# Substitutions in an antibody Fv designed against PqqD

The target was PqqD, the pyrroloquinoline quinone biosynthesis peptide chaperone from Alphaproteobacteria: MTAQAPIGSDSKPRLPRGVRLKYDETRGEWLLLAPERVIKLDSIAVEILKRCDGNAGFDAIVDDLVAQFSAERGRVETDVRALLGELAAKRMVDL

The starting Fv was: VH: EVQLQESGPSLVKPSQTLSLTCSVTGDSIILAGQSWIRKFPGNKLEYMGYIKLFGPPEYHPSLKSRISITRDTSKNQYYLQLNSVTTEDTATYYCASNDNDVWGAGTTVTVSS VL: DIVLTQSPATLSVTPGDSVSLSCRASQSIGNKLHWYQQKSHESPRLLIKYAAKLESGIPSRFSGSGSGTDFTLSINSVETEDFGMYFCQQSLSELYTFGGGTKLEIK

Folding the sequences together gives this model.
Amino acid sequence: MTAQAPIGSDSKPRLPRGVRLKYDETRGEWLLLAPERVIKLDSIAVEILKRCDGNAGFDAIVDDLVAQFSAERGRVETDVRALLGELAAKRMVDL
Amino acid sequence: EVQLQESGPSLVKPSQTLSLTCSVTGDSIILAGQSWIRKFPGNKLEYMGYIKLFGPPEYHPSLKSRISITRDTSKNQYYLQLNSVTTEDTATYYCASNDNDVWGAGTTVTVSS
Amino acid sequence: DIVLTQSPATLSVTPGDSVSLSCRASQSIGNKLHWYQQKSHESPRLLIKYAAKLESGIPSRFSGSGSGTDFTLSINSVETEDFGMYFCQQSLSELYTFGGGTKLEIK
């Protein structure tokens, strides 16, 4: 699939009720926890999801990550869209 | 269940580029992981590198000048390119998940004239 | 570079014996040491994460211990399916490294 479901520039991603980020001290890793599912997150995925507070728009999240990581905007947008799209399909992010 | 499958040539000539594909099923590669490991004759394992979300790729220092790991999320595949191969690159190549808890079956590549 | 040194290189035993395999790190890695088994013609299989956490589906005769620089994989009462290669791997560095392996073989 070459196109994701559109995430509008003013979409305000958030973690739905029952879904939360947790640092697992025993394993030294970040997890995204949901009632039926647990996903291990890499450090960049954690930074993306920390910004998914229901207040920041998609483009604002991308711009902030570009500034923080000094990364190419097209790459950041592509990867944020892919992660949020996949998690939304799993009902672990509301868009 | 996440499954990984390597594909590509079994024989490559010295000085050429080795190109391998990892096909992933059971989850998106964004969530499953994007790494390559090889096992040399003599059972030595080398972690070649990985890519993650938009951060810089991480490669074994001895390979940095000639390795590339890339992905195509629309095909749920990721790729290894190793340029300028020599007979010392003869190995079984594995793709693996982020924390190496799921491995592909491996593909043996011989570099020979 | 974090170097992992495994010893012995080969360990020959009779089924029923109990054994210990050593992995030593060139610097402290805390508990970020993981153990793999690889049988002939198979992919590596994760046994233990974080020095001592047994993975789901791995028999309880396997255990791990250690922290810092010295780590041990123990197999209580070796079974015939346990013969093969054992590797340790560190995850303190983003570029993981593996030990040279210990071959567990039938005497």

The site combined a helical surface, including Ile44, Ile48, Phe69, Asp79, Leu83, Glu86 and Lys90, with strand and loop segments at Thr26 to Glu29 and Ile39 to Asp42. Binder residues carry a VH or VL label, and unlabelled residues belong to PqqD. Numbering is sequential along each chain. All structures and binding effects here were inferred by computation, not observed.

## Round 1: VH Phe54 to Gly, VH Asp99 to Glu, VL Asn31 to Asp, VL Tyr50 to Thr

VH Phe54, in CDR-H2, occupied a pocket formed by Ile44, Ile48, Leu65, Phe69, Arg75, Val76 and Asp79. VH Asp99 paired with Lys40, VL Asn31 grazed Thr26, and VL Tyr50 contacted Arg27 and Glu29.

The predicted effect was strongly negative, and no reliable pose emerged. Emptying the pocket was a plausible cause, though not isolated. The starting Fv remained the working design.

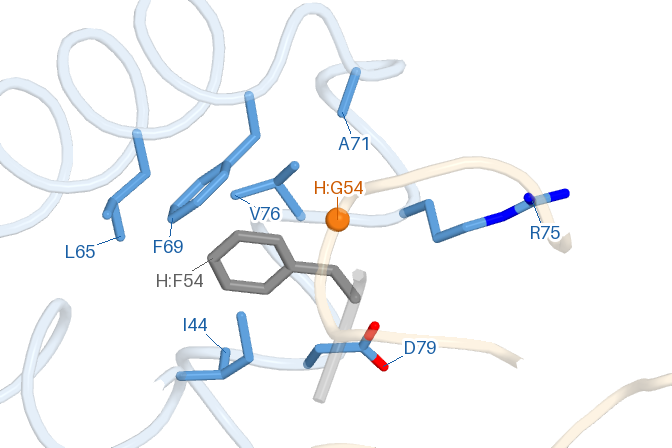
VH Phe54 to Gly near Ile44, Phe69 and Val76, with the old residue gray, the new one orange and target residues blue. Dashes in these pictures mark polar contacts in a single prediction; only those that persist from model to model count as bonds in the text.

## Round 2: VH Leu31 to Val, VH Ala32 to Gln, VH Phe54 to Leu, VL Leu92 to Tyr

VH Leu31, in CDR-H1, lay against Ile39, Glu86, Leu87 and Lys90, while VH Phe54 filled its pocket. VH Ala32 and VL Leu92 had no consistent partners.

This variant ranked far lower and could not be placed confidently. Shrinking two hydrophobic side chains together may have loosened the fit.

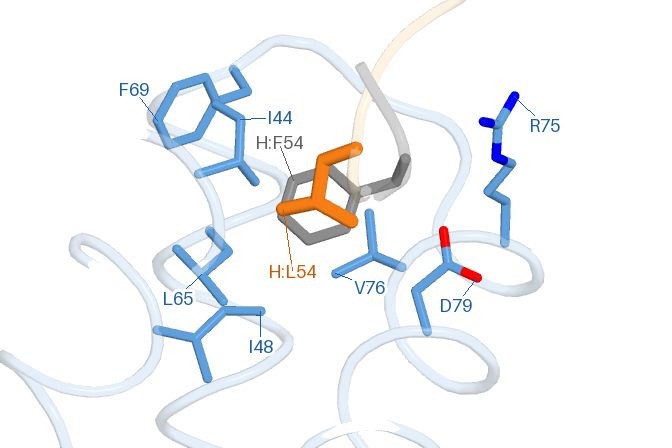
VH Phe54 to Leu among Ile44, Ile48, Leu65 and Phe69.

## Round 3: VH Asp99 to Glu

VH Asp99, in CDR-H3, formed a salt bridge with Lys40 but also sat near the like-charged Glu29.

Predicted binding was essentially unchanged, so the substitution was not kept. Glutamate still touched Lys40 but lost both charge interactions, whose effects may have cancelled.

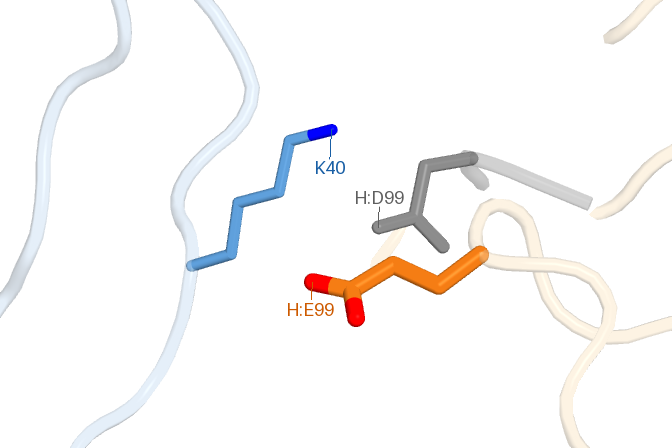
VH Asp99 to Glu beside Lys40.

## Round 4: VH Phe54 to Ile

VH Phe54 held its ring in the largely hydrophobic pocket and made a backbone hydrogen bond to Asp79.

The result was a large predicted loss, with no dependable pose. In this version of the interface, a smaller, branched side chain apparently could not replace the ring.

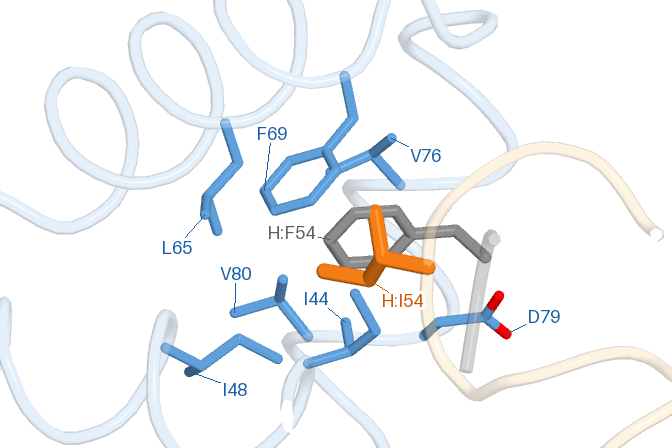
VH Phe54 to Ile with Ile44, Ile48, Phe69 and Val76.

## Round 5: VH Ser28 to His

VH Ser28, in CDR-H1, rested against Glu86.

Histidine was predicted to be harmless but no help, and serine stayed. The ring also touched Glu86 without finding new partners, while VH Phe54 lost its packing against Asp79.

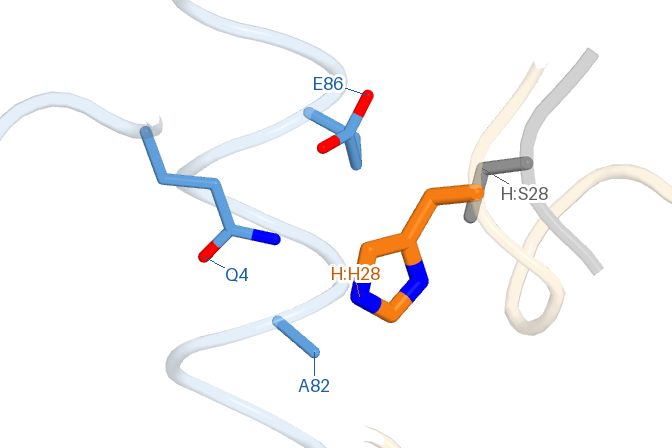
VH Ser28 to His near Gln4, Ala82 and Glu86.

## Round 6: VH Gly55 to Val

VH Gly55, next to the pocket residue in CDR-H2, only brushed Ile44.

Predicted binding improved, and valine entered the working design. It packed against Ile44, and VH Ile30 gained contact with Glu86. The likely benefit was covering a hydrophobic surface that glycine, having no side chain, could hardly reach.

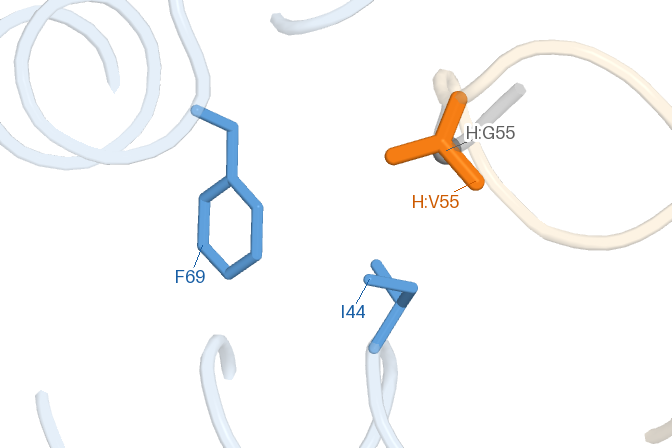
VH Gly55 to Val beside Ile44 and Phe69.

## Round 7: VH Leu31 to Ile

VH Leu31 now contacted Glu86, Leu87 and Lys90.

The variant ranked about level with the working design and was set aside. Isoleucine reached the same partners, suggesting that moving the branch point at equal size mattered little.

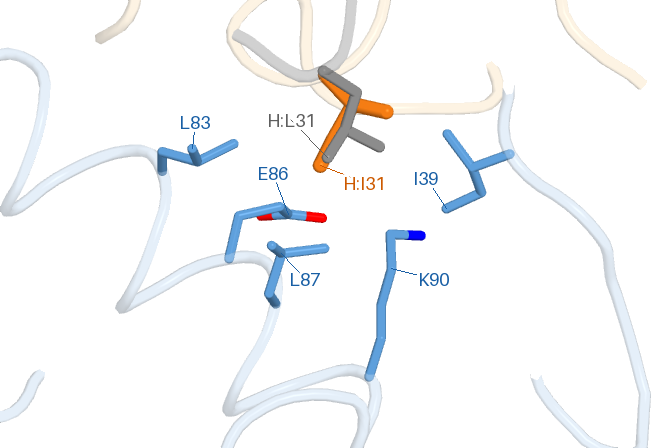
VH Leu31 to Ile near Glu86, Leu87 and Lys90.

## Round 8: VH Asp99 to Glu

With VH Val55 in place, VH Asp99 made only marginal contact with Lys40.

The substitution gave a predicted gain and was carried forward. Glutamate lay along Lys40, Leu41 and Asp42, and that packing presumably outweighed repulsion from Asp42. Unlike in round 3, there was no salt bridge to give up, which may explain the different outcome.

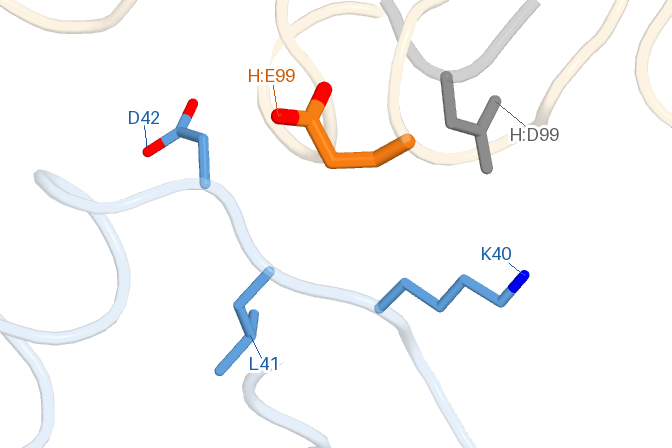
VH Asp99 to Glu alongside Lys40, Leu41 and Asp42.

## Round 9: VH Phe54 to Tyr

VH Phe54 still sat among Ile44, Ile48, Leu65, Phe69 and Val76.

Adding a hydroxyl was predicted to be very harmful. Tyrosine kept the same contacts, so these did not explain the loss. Burying a polar group without a partner may have been costly, and framework VH Arg71 also came near the like-charged Arg75.

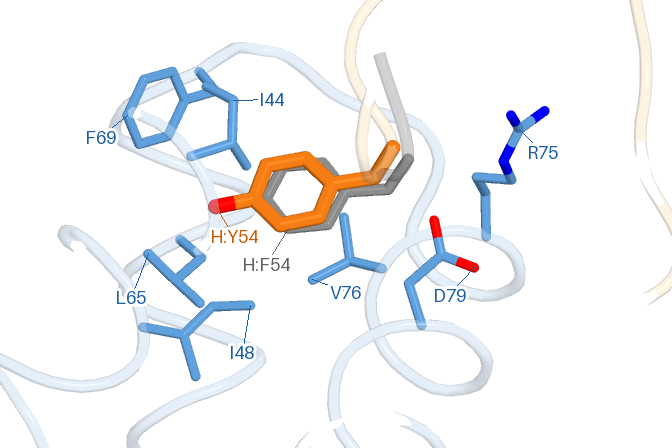
VH Phe54 to Tyr among Ile48, Leu65, Phe69 and Val76.

## Round 10: VL Tyr50 to Phe

VL Tyr50, in CDR-L2, leaned on Arg27 and hydrogen-bonded to its backbone and to Glu29.

The predicted effect was neutral, and tyrosine was retained. Phenylalanine preserved the packing but neither hydrogen bond. Those bonds were perhaps worth little, or were offset as like-charge encounters with Asp42 and Arg27 disappeared.

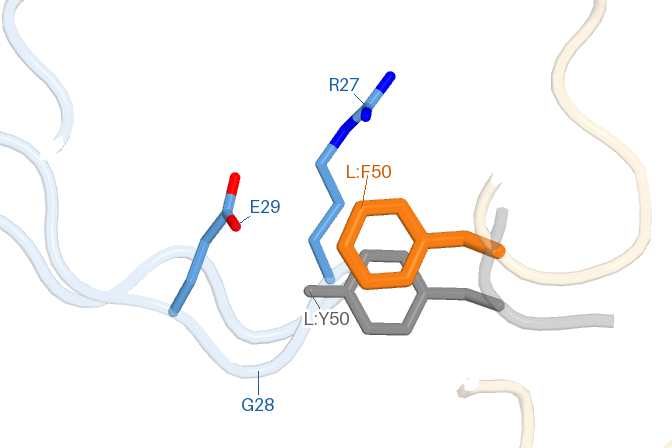
VL Tyr50 to Phe beside Arg27, Gly28 and Glu29.

## Round 11: VH Ile30 to Leu, VH Leu53 to Thr, VH Phe54 to Leu, VH Glu99 to Leu

VH Ile30 touched Asp79, Ala82, Leu83 and Glu86, and VH Leu53 touched Ile44, Ala45 and Asp79. VH Phe54 filled the pocket, and VH Glu99 spanned Lys40 to Asp42.

Predicted binding was sharply reduced, and the pose shifted. VH Leu30 scarcely reached the target, VH Thr53 kept only Asp79, and VH Leu54 and VH Leu99 each lost some packing. New VL hydrogen bonds apparently could not compensate.

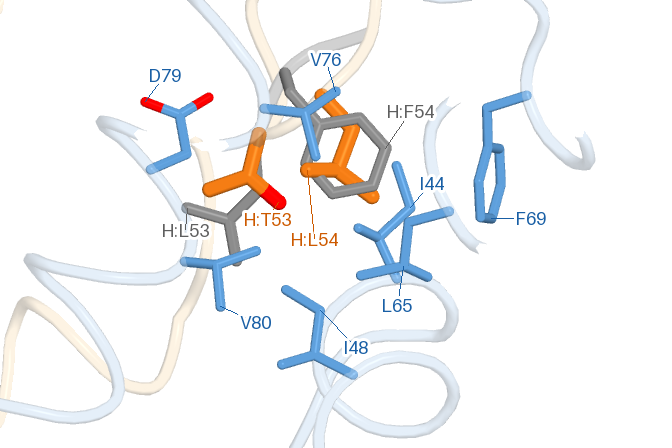
VH Phe54 to Leu and VH Leu53 to Thr near Ile44, Phe69 and Asp79.

## Round 12: VH Ser28 to His, VH Ile30 to Glu, VL Lys32 to Leu, VL Tyr50 to Trp

VH Ser28 and VH Ile30 lay on the helix bearing Glu86. VL Lys32 skimmed Tyr23 and Gly28, and VL Tyr50 engaged Arg27 and Glu29.

The combination ranked far lower, with no trustworthy pose. One suspect was VH Glu30, which would put a negative charge between Asp79 and Glu86.

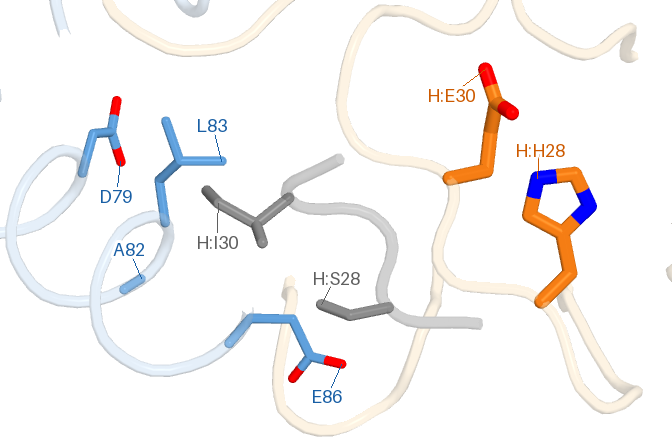
VH Ile30 to Glu and VH Ser28 to His, overlaid on the earlier pose, near Asp79, Leu83 and Glu86.

## Round 13: VH Ile30 to Tyr

VH Ile30 nestled against Ala82 and Leu83, flanked by Asp79 and Glu86.

A predicted loss followed. Tyrosine made no stable contact, and VH Leu31 traded Glu86 for Leu83. The ring was probably too bulky for this spot on the helix.

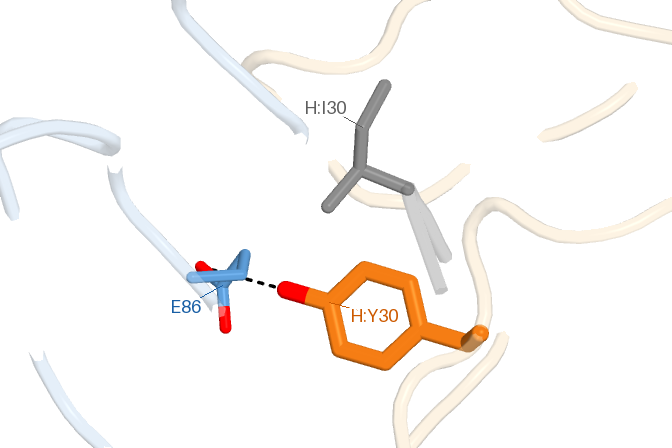
VH Ile30 to Tyr near Glu86, with the old binder overlaid on the new pose.

## Round 14: VH Ser28 to Ala, VH Ile30 to Val, VH Pro57 to Ala, VH Asp101 to Phe

VH Ser28 and VH Ile30 contacted the Glu86 helix, VH Pro57 had no regular partner, and VH Asp101 in CDR-H3 formed a salt bridge with Lys40.

Together, their predicted effect was negative. VH Ala28 kept Glu86, VH Val30 lost Asp79, and VH Phe101 hardly touched Lys40. Losing the salt bridge was a plausible cause, though it was not tested alone.

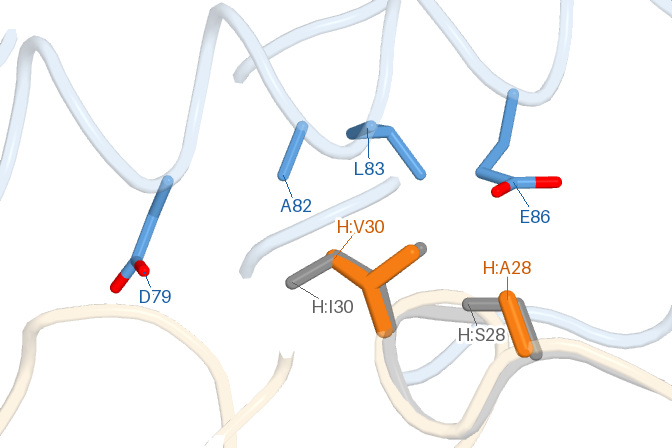
VH Ile30 to Val and VH Ser28 to Ala beside Asp79, Ala82, Leu83 and Glu86.

## Round 15: VL Tyr50 to Gln

VL Tyr50 still packed against Arg27 and hydrogen-bonded to its backbone and to Glu29.

Glutamine left predicted binding about the same and was not adopted. It kept only the Arg27 packing, suggesting that the aromatic ring was dispensable.

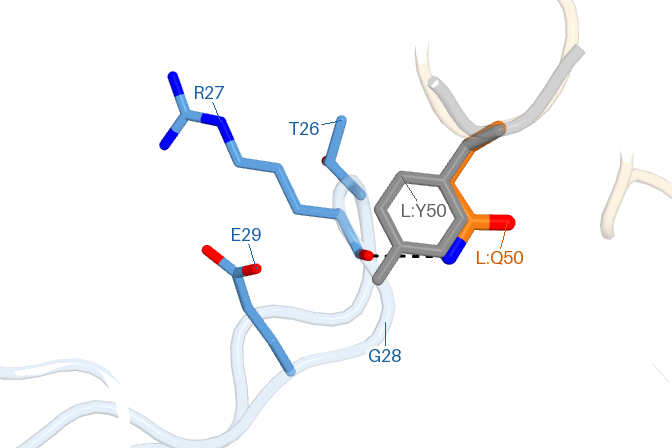
VL Tyr50 to Gln near Thr26, Arg27, Gly28 and Glu29.

## Round 16: VH Ile30 to Val, VH Leu31 to Phe, VH Gly33 to Ser, VH Phe54 to Ile

VH Ile30 covered the helix from Asp79 to Glu86, and VH Leu31 touched Glu86 and Leu87. VH Gly33 just reached Asp42, and VH Phe54 occupied the pocket.

The predicted gain was large, and all four joined the working design. VH Phe31 extended across Ile39, Leu41, Leu83, Glu86, Leu87 and Lys90, and both it and VH Ser33 made backbone hydrogen bonds with Asp42. VH Val30 stayed on the helix. VH Ile54 retained the pocket's hydrophobic contacts, while VH Val55 gained Phe69.

VH Ile54 had ranked far lower in round 4, so the added CDR-H1 contacts, or the substitutions kept since then, may have made it acceptable. No single substitution could be credited.

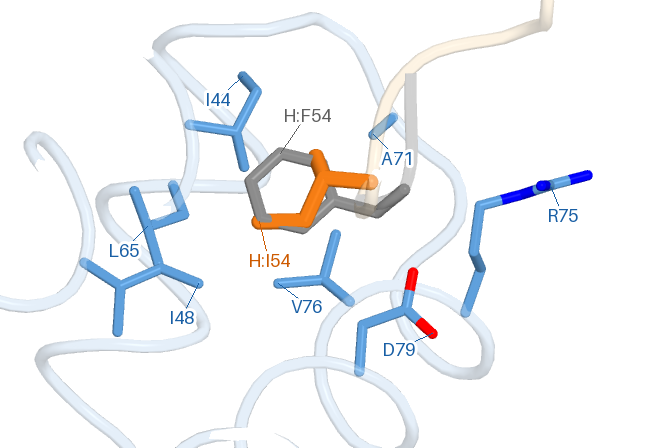
VH Phe54 to Ile among Ile44, Ile48, Leu65 and Val76.

## Round 17: VH Asp27 to Glu, VH Val30 to Trp, VL Tyr50 to His, VL Glu55 to Asp

VH Asp27 formed a salt bridge with Lys90, as VL Glu55 did with Arg27. VH Val30 touched Ala82, Leu83 and Glu86, and VL Tyr50 contacted Arg27 and Gly28.

This set ranked lower. VH Glu27 preserved its bridge, but the shorter VL Asp55 did not. VH Trp30 exchanged Leu83 for Asp79, and VL His50 kept only Gly28 packing. Any of these losses could have contributed.

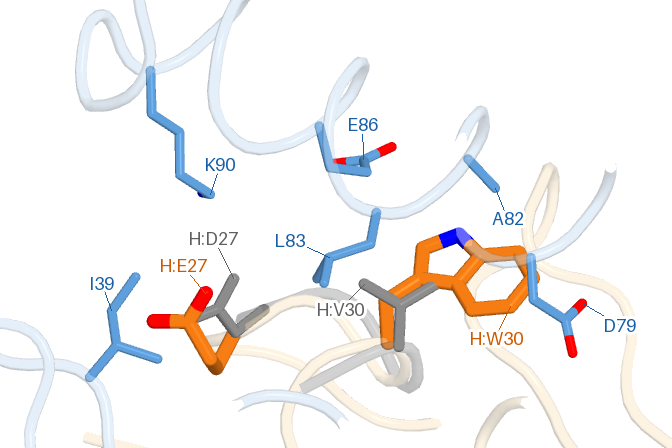
VH Val30 to Trp and VH Asp27 to Glu near Asp79, Ala82, Glu86 and Lys90.

## Round 18: VH Asp27 to Arg

VH Asp27, in CDR-H1, was paired with Lys90.

Reversing the charge was predicted to be highly harmful. Arginine found no lasting contact, probably because Lys90 repelled it. CDR-H2 also lost packing against Asp42, Leu65 and Leu83, suggesting that the bridge helped seat the wider interface.

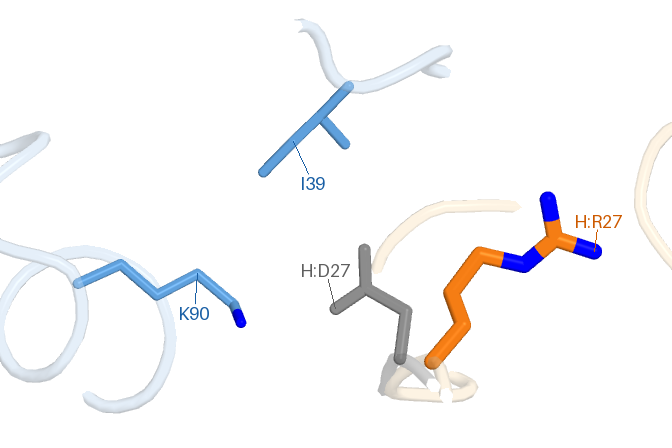
VH Asp27 to Arg near Ile39 and Lys90.

## The final design

The best design came from round 16 and ranked far higher than the start: VH: EVQLQESGPSLVKPSQTLSLTCSVTGDSIVFASQSWIRKFPGNKLEYMGYIKLIVPPEYHPSLKSRISITRDTSKNQYYLQLNSVTTEDTATYYCASNENDVWGAGTTVTVSS VL: DIVLTQSPATLSVTPGDSVSLSCRASQSIGNKLHWYQQKSHESPRLLIKYAAKLESGIPSRFSGSGSGTDFTLSINSVETEDFGMYFCQQSLSELYTFGGGTKLEIK

It carried VH Ile30 to Val, VH Leu31 to Phe, VH Gly33 to Ser, VH Phe54 to Ile, VH Gly55 to Val and VH Asp99 to Glu. VL was unchanged, and the modelled interface was confident.

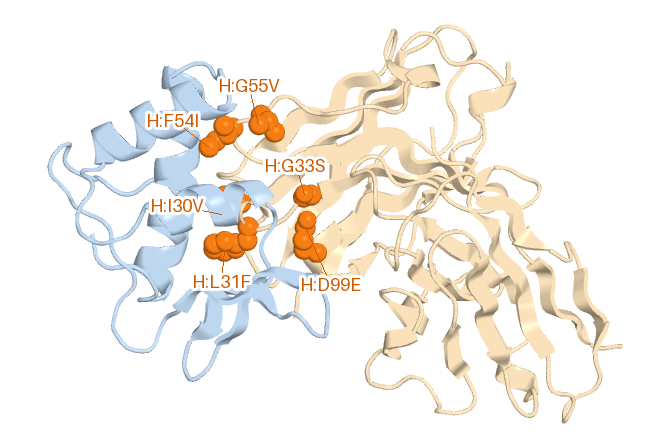
The final complex, with PqqD pale blue, the binder pale orange and side chains differing from the start as orange spheres.

## What PqqD wants from a binder

The predictions favored hydrophobic packing from CDR-H1 and CDR-H2. That meant a nonpolar VH residue 54 in the Ile48, Leu65 and Val76 pocket, supported by VH Leu53 and by VH Val55 over Ile44. Phenylalanine suited the pocket initially, while isoleucine ranked well only alongside other substitutions. The best combination also placed compact VH Val30 on the helix, VH Phe31 between Ile39 and Leu87, and backbone hydrogen bonds at Asp42.

Around this core, the favored design had acidic side chains facing basic ones: VH Asp27 at Lys90, VH Glu99 and VH Asp101 at Lys40, and VL Glu55 at Arg27. VH position 28 and VL position 50 tolerated the single substitutions tried.

The predictions argued against a hydroxyl in the pocket, a bulky aromatic at VH position 30 and a positive charge facing Lys90. Because some outcomes depended on the surrounding design, a discarded substitution can be worth retesting once the interface has changed.